# Designing a minibinder for prefoldin subunit beta

The target is prefoldin subunit beta: MTSELPPQIKNQLAQLQQIQQQAQAIAVQKNQVEITLKETELALEELDKLTPDAVIYRAVGDLLIKTERDKTKESLKEKKDTLDLRLQTLARQEERAQKRFQQLQEQLRQAIGTPAAQ

The starting binder is: SNESGHPSEYEVTVENGEKALELARKLAKEFPDLDLIFVVAPAKGGTRVKIFEPESAFKRIKEFVKSLQ

Computed backbone of the complex, before any changes:
């Protein structure tokens, strides 16, 4: 890409690149939440398989707190619900970023196709 | 050697329950930002520690445990 582009086109291209970077960041966060959600579901399944002689500890800061299966399951179910809500929010943010990207892309196409709009 | 097939789970066997808690404390101190859950149970050859982490930090945890051995 050359520095000979009109200033208006260069600015619109920079905005398009910024929205693309934002969309990529949202997609990364969404993927991370999806992975964490799957890991939380797997932990819940493993808790159901525990033998009676298993002892559960949970890290709270640098402390270990002895806990119980049902209490741990309840806590993980609450985390799962929070992760589900965060996933919904990220999905909406991703959709909005994609819509804005498409709008800027159309504005850029119109600006390039109009010789007086330098 | 006690590698699990689950991304959120890591398993290791140590000599006894005291060593299991020592490992869990070291992990809690090393990763205070993680919501770690430890399941400690008797096993053949010692005490089994299953480590559940609800975030994708499995590789960091595995590397730290290896550094202690």
């Amino acid at each position: 890409m050359t520095s000979e582009l009109p200033p208006q086109i260069k600015n619109q291209l920079a905005q398009l690149q910024q929205i693309q970077q934002q969309a990529q960041a949202i997609a990364v966060q969404k993927n991370q939440v999806e992975i964490t959600l799957k890991e939380t579901e797997l932990a819940l399944e493993e808790l159901d398989k525990l033998t009676p002689d298993a002892v559960i500890y949970r890290a709270v800061g640098d402390l270990l707190i002895k806990t119980e299966r049902d209490k741990t399951k309840e806590s993980l179910k609450e985390k799962k619900d929070t992760l589900d809500l965060r996933l919904q929010t990220l999905a909406r943010q991703e959709e909005r970023a994609q819509k804005r990207f498409q709008q800027l892309q159309e504005q850029l196409r119109q600006a390039i196709g109009t010789p007086a709009a330098q | 050697s006690n590698e699990s097939g689950h991304p959120s789970e890591y398993e290791v066997t140590v000599e006894n329950g005291e060593k299991a808690l020592e490992l869990a404390r070291k992990l809690a101190k090393e990763f205070p930002d993680l919501d770690l859950i430890f399941v400690v149970a008797p096993a053949k050859g010692g005490t089994r520690v299953k480590i559940f982490e609800p975030e994708s930090a499995f590789k960091r945890i595995k590397e730290f445990v290896k550094s202690l051995q």

Every structure and binding verdict here comes from computation, not experiment.

## Candidate 1

Briefly: what do F52Y and P54Q do to binding?

Prediction: They impair it, so the starting binder remains the parent sequence, the design each candidate is built from and compared with. Binder Phe52 rests against target Ala43 and Glu46, whereas tyrosine keeps only Glu46. Position 54 hardly engages either way, so the lost Ala43 contact may matter.

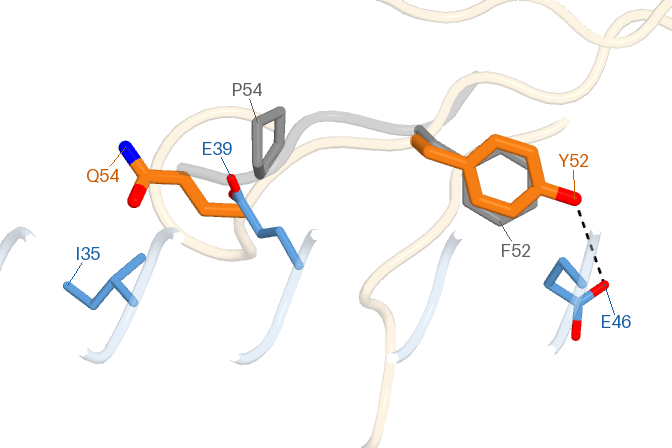
P54Q and F52Y, old binder overlaid on the new pose, with old side chains gray, new ones orange, and target Ile35, Glu39 and Glu46 blue. Dashes in these pictures mark polar contacts in a single prediction; only those that persist from model to model count as bonds in the text.

## Candidate 2

May I ask whether E9K and A24I are bad news for binding?

Prediction: Neither good nor bad, and neither is kept. Lys9 turns a like-charge pairing with target Glu46 into a salt bridge, and Ile24 reaches target Tyr57 as well as Leu64. Binder Ala28 leaves target Asp62, perhaps offsetting these gains.

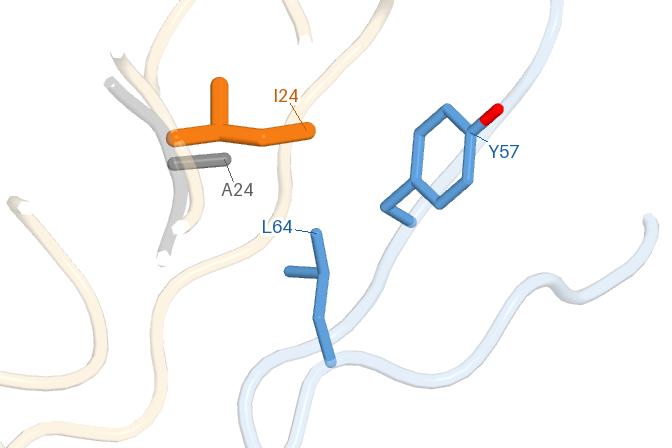
A24I beside target Tyr57 and Leu64.

## Candidate 3

Can P7N and F38W be regarded as beneficial for engaging the target?

Prediction: No, they are highly detrimental and are discarded. No reliable pose emerges. Binder Phe38 normally lies against target Tyr57 and Leu64, where tryptophan may be too large, though losing the rigid Pro7 could also contribute.

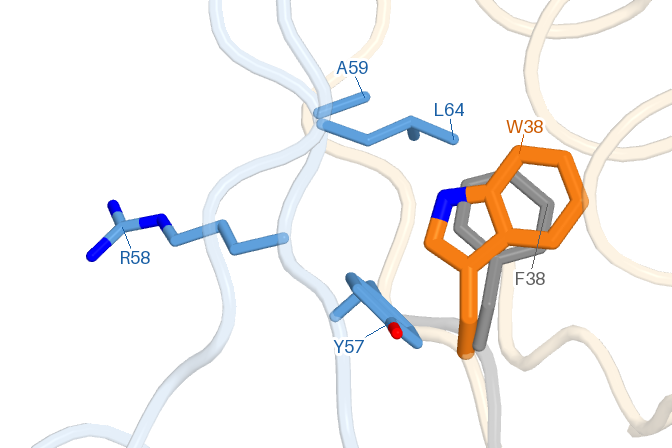
F38W among target Tyr57, Arg58, Ala59 and Leu64.

## Candidate 4

True or false: relative to the parent sequence, D35Q and F38Y would favor binding?

Prediction: False; they strongly disfavor it and are dropped. The binder cannot be placed with confidence. Glutamine lacks the charge that pairs binder Asp35 with target Arg58 and Lys79, while Tyr38 adds a hydroxyl at a largely hydrophobic site. Either could be responsible.

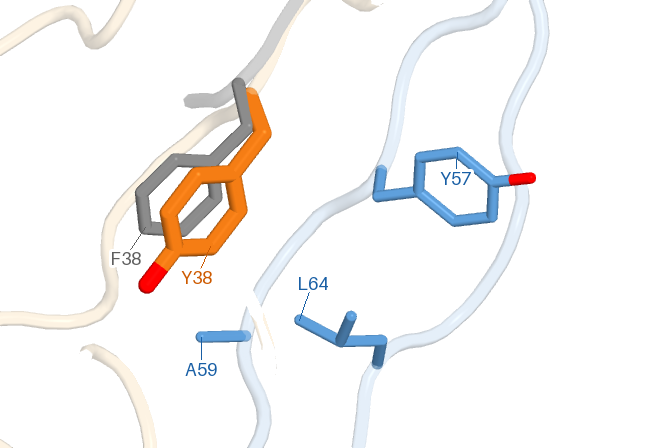
F38Y near target Tyr57, Ala59 and Leu64.

## Candidate 5

Do I37L and F52Y improve complementarity at the interface?

Prediction: No, binding worsens, and the parent sequence stands. Leu37 keeps target Arg58 but trades Leu76 for Ile56 and Thr72. Tyr52 retains both of phenylalanine's partners this time, so losing target Ala43 cannot explain both F52Y results.

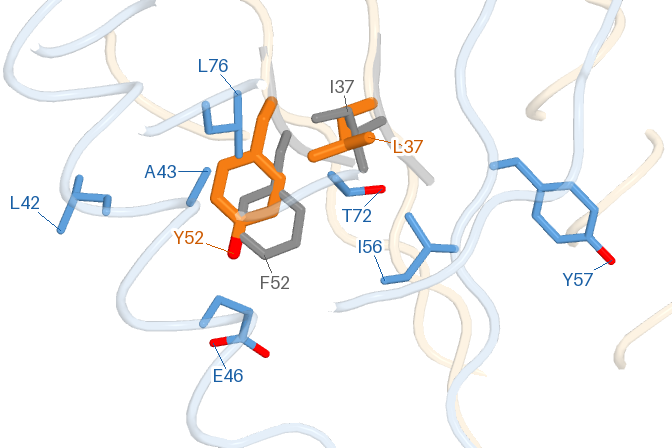
I37L and F52Y with target Ala43, Glu46, Ile56, Thr72 and Leu76.

## Candidate 6

In short, how do D35S and S56N affect binding?

Prediction: They weaken it and are left behind. Ser35 loses the salt bridges to target Arg58 and Lys79, Asn56 loses serine's hydrogen bond to target Glu39, and binder Ile37 slips off Arg58. These unreplaced interactions probably account for the decline.

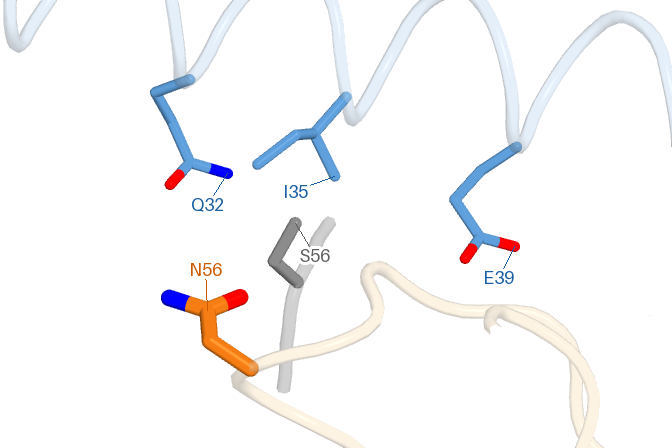
S56N near target Gln32, Ile35 and Glu39.

## Candidate 7

Would you say A24Y and P54N are bad news for binding?

Prediction: Yes, very bad news, and neither is kept. No dependable pose is found. Binder Pro54 only grazes the target, so a plausible cause is tyrosine crowding the spot where little Ala24 meets target Leu64.

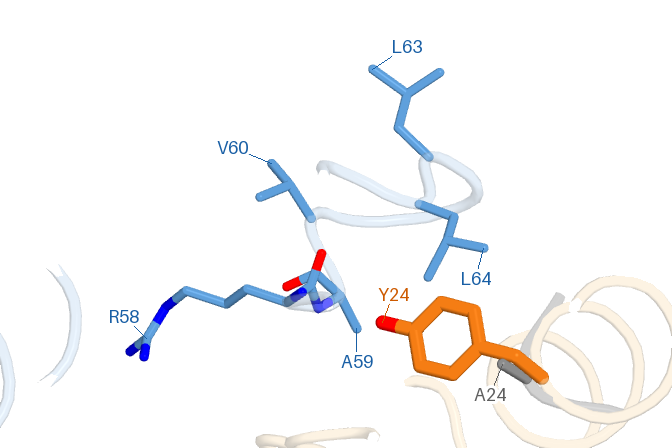
A24Y beside target Ala59, Val60, Leu63 and Leu64.

## Candidate 8

Are R25L and D35R beneficial for target engagement?

Prediction: No, they are severely detrimental and are discarded. Leu25 preserves the contact with target Leu64, but Arg35 finds no stable partner, and binder Ile37 loses target Leu76. Reversing the charge that paired with target Arg58 and Lys79 is the likely problem.

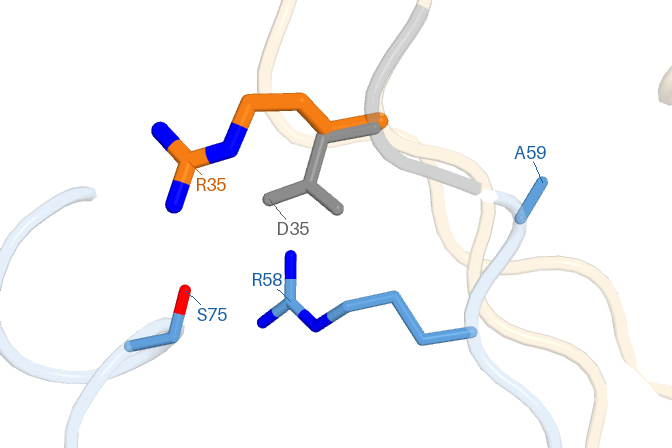
D35R with target Arg58, Ala59 and Ser75, the old binder overlaid on the new pose.

## Candidate 9

True or false: A24N and K50Y would favor binding?

Prediction: False; they disfavor it greatly, and the parent sequence stays. With no trustworthy pose, the causes are guesses: Asn24 brings a polar group to the site facing target Leu64, and Tyr50 cannot reproduce lysine's salt bridge to target Glu46.

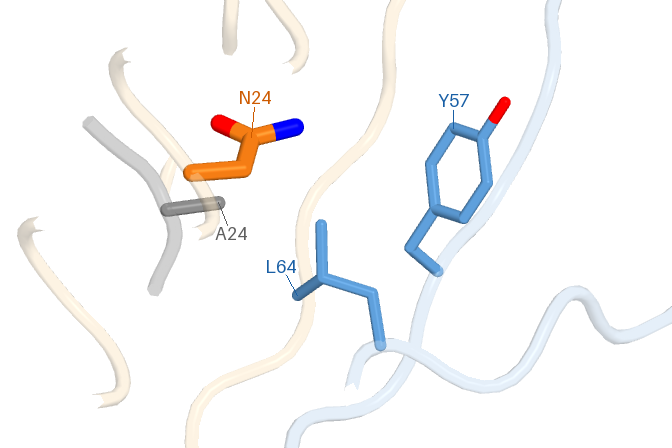
A24N beside target Tyr57 and Leu64.

## Candidate 10

Do E53I and P54S make the interface more complementary?

Prediction: No, binding is essentially unchanged, and neither is adopted. Ile53 removes a negative charge near target Glu39, to which Ser54 now hydrogen-bonds. In possible compensation, binder Lys50 loses its salt bridge to target Glu46, and binder Ala28 leaves target Asp62.

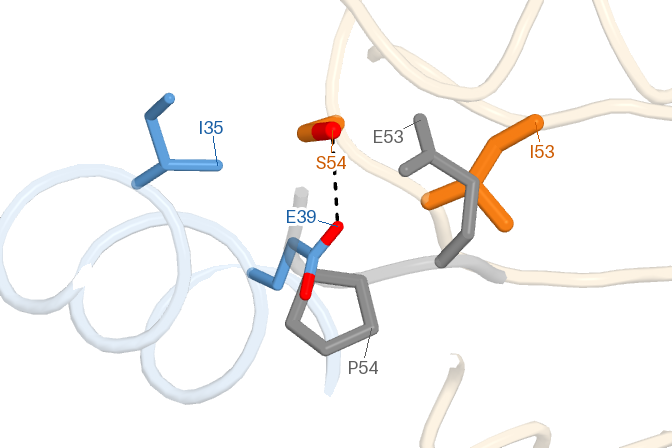
P54S and E53I with target Ile35 and Glu39, the old binder overlaid on the new pose.

## Candidate 11

Briefly: what do P54Y and S56R mean for binding?

Prediction: No appreciable effect, so the parent sequence stands. Tyr54 settles against target Thr36 and Lys79, which proline only brushes. However, Arg56 forfeits the hydrogen bond to target Glu39, and binder Ile37 loses target Arg58, an apparently even trade.

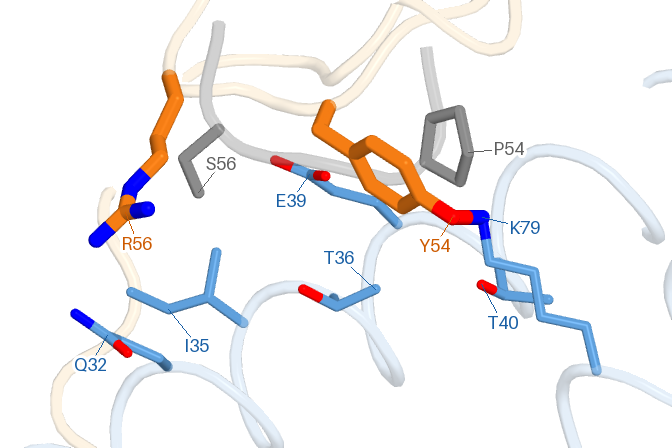
P54Y and S56R with target Gln32, Thr36, Glu39 and Lys79.

## Candidate 12

May I ask whether L21V and F38I spell trouble for binding?

Prediction: No, they make little difference and are not kept. Val21 still touches target Tyr57. Ile38 retains the backbone hydrogen bond to Tyr57 but loses the ring's packing there and on target Leu64. New contacts from binder Pro32 and Leu36 to target Gly61 and Ala59, respectively, may compensate.

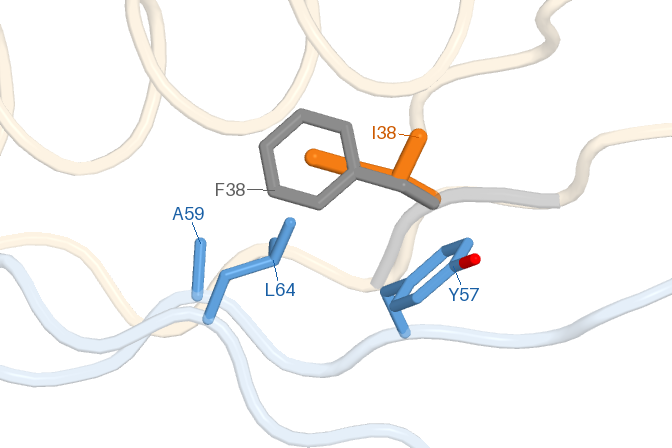
F38I near target Tyr57, Ala59 and Leu64.

## Candidate 13

Can E53T and E55Q be considered beneficial for engaging the target?

Prediction: Yes, and both mutations enter the parent sequence. Thr53 has no lasting contact but removes a negative charge near target Glu39. Gln55, unlike the loosely engaged glutamate, leans on target Ile35 and makes a backbone hydrogen bond with Glu39. Neutral residues plausibly approach this acidic spot more easily, although the candidate carrying E53I shows no net gain.

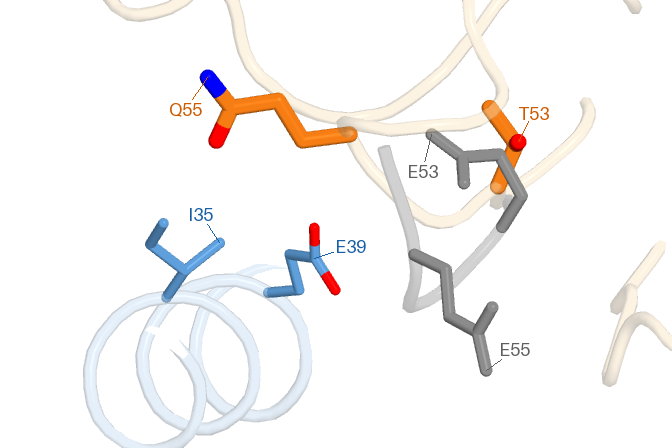
E55Q and E53T with target Ile35 and Glu39, the old binder overlaid on the new pose.

## Candidate 14

True or false: relative to the new parent sequence, E9I and R25K would favor binding?

Prediction: True, and both are carried forward. Ile9 replaces a like-charge pairing with packing against target Glu46, binder Phe52 gains target Leu47, and Lys25 keeps arginine's contact with target Leu64. Because the E9K candidate also relieves the repulsion without benefit, packing may matter more than charge alone.

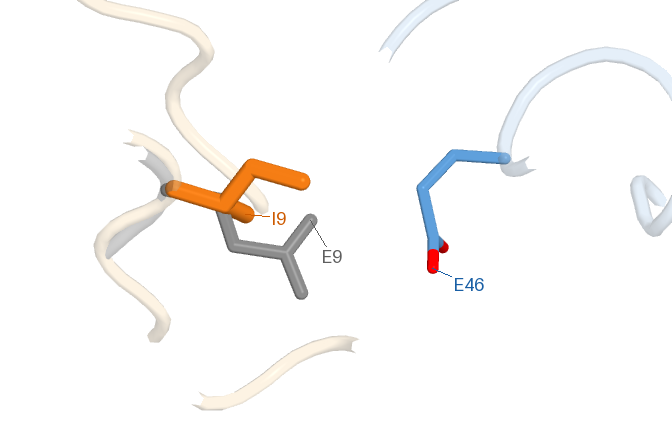
E9I beside target Glu46.

## Candidate 15

Do A28E and D35A improve the fit to the target?

Prediction: No, binding worsens, and both are dropped. Glu28 gains contact with target Ala59 and Asp62, but Ala35 cannot form the salt bridge to target Arg58. Binder Pro32 and Ile37 also lose their packing, suggesting that Asp35 helps seat its neighbors.

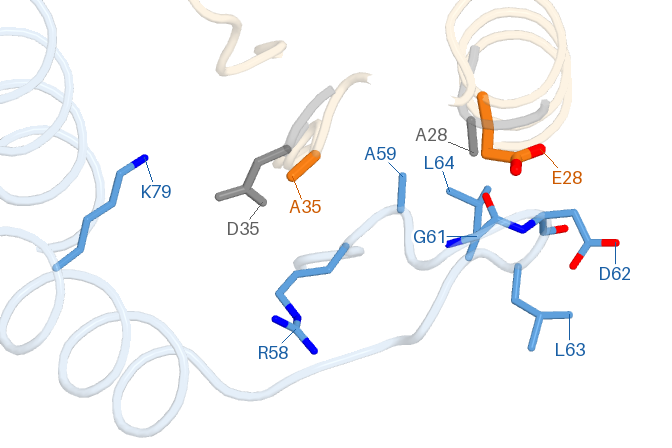
A28E and D35A with target Arg58, Ala59, Asp62 and Lys79.

## Candidate 16

In short, what do A24F and L36M do to binding?

Prediction: They impair it and are not kept. Phe24 adds contact with target Tyr57, and Met36 adds packing to its backbone bond with target Ala59. Binder Lys25 loses target Leu64, but contacts mostly grow and do not readily explain the result.

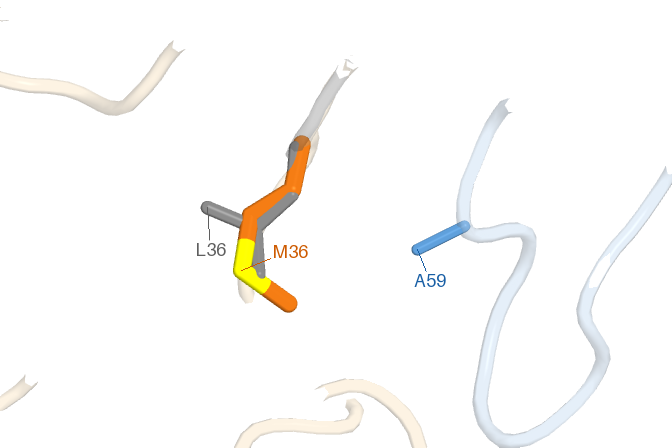
L36M beside target Ala59.

## Candidate 17

Would you call F38K and K50R bad news for binding?

Prediction: Yes, so the parent sequence stays. Lys38 holds target Tyr57 but loses Leu64, and Arg50, though still positive, drops the salt bridge to target Glu46. Binder Leu36 also loses its backbone bond to target Ala59, hinting that the strand pairing frays.

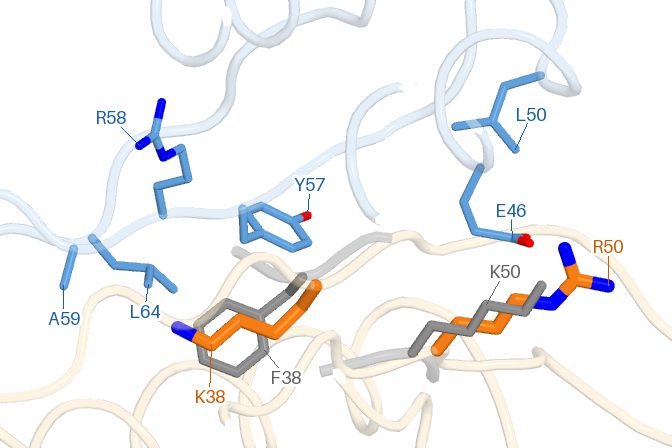
F38K and K50R with target Glu46, Tyr57, Ala59 and Leu64.

## Candidate 18

Are P32Q and Q55F beneficial for target engagement?

Prediction: No, they are inconsequential and are not adopted. Gln32 reaches target Gly61 as well as Asp62. Phe55 keeps the backbone bond with target Glu39 but stops packing against it and Ile35, so the changes may cancel.

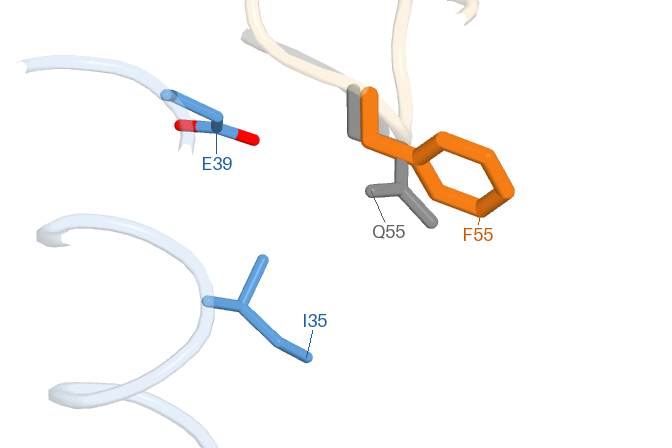
Q55F near target Ile35 and Glu39.

## What this target wants

The best design is candidate 14, carrying E9I, R25K, E53T and E55Q, and it is predicted to bind far better than the start.

Its sequence is: SNESGHPSIYEVTVENGEKALELAKKLAKEFPDLDLIFVVAPAKGGTRVKIFTPQSAFKRIKEFVKSLQ

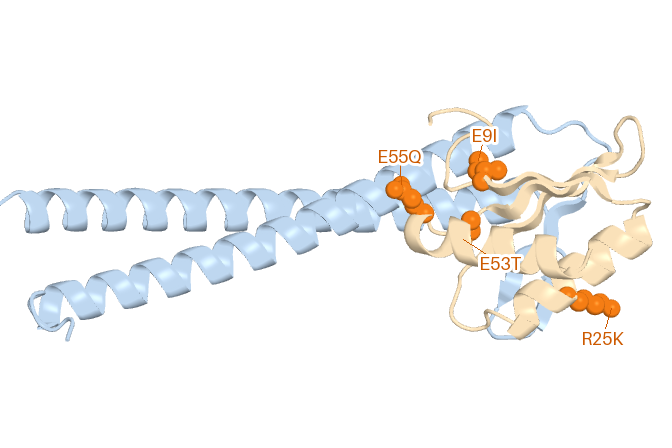
The final complex, with the target pale blue, the binder pale orange and side chains that differ from the start as orange spheres.

The predictions favor a binder strand paired with the target's, with backbone hydrogen bonds from binder Leu36, Phe38 and Val40 to target Ala59, Tyr57 and Val55. Hydrophobic side chains surround it: binder Leu21, Ala24 and Phe38 cover target Tyr57 and Leu64, binder Ile37 meets target Arg58 and Leu76, and binder Phe52 lies on target Ala43, Glu46 and Leu47.

They also favor salt bridges from binder Asp35 to target Arg58 and from binder Lys50 to target Glu46. Near the target helix bearing Glu39 and Glu46, the best binder has neutral Ile9, Thr53 and Gln55 in place of glutamates.

Mutations come in pairs here, so individual blame is uncertain. Still, predicted binding falls in every candidate that replaces binder Asp35 or Lys50, puts an aromatic residue or asparagine at 24, puts tryptophan, tyrosine or lysine at 38, or puts tyrosine at 52. These are the changes to avoid, whereas isoleucine appears tolerated at both 24 and 38.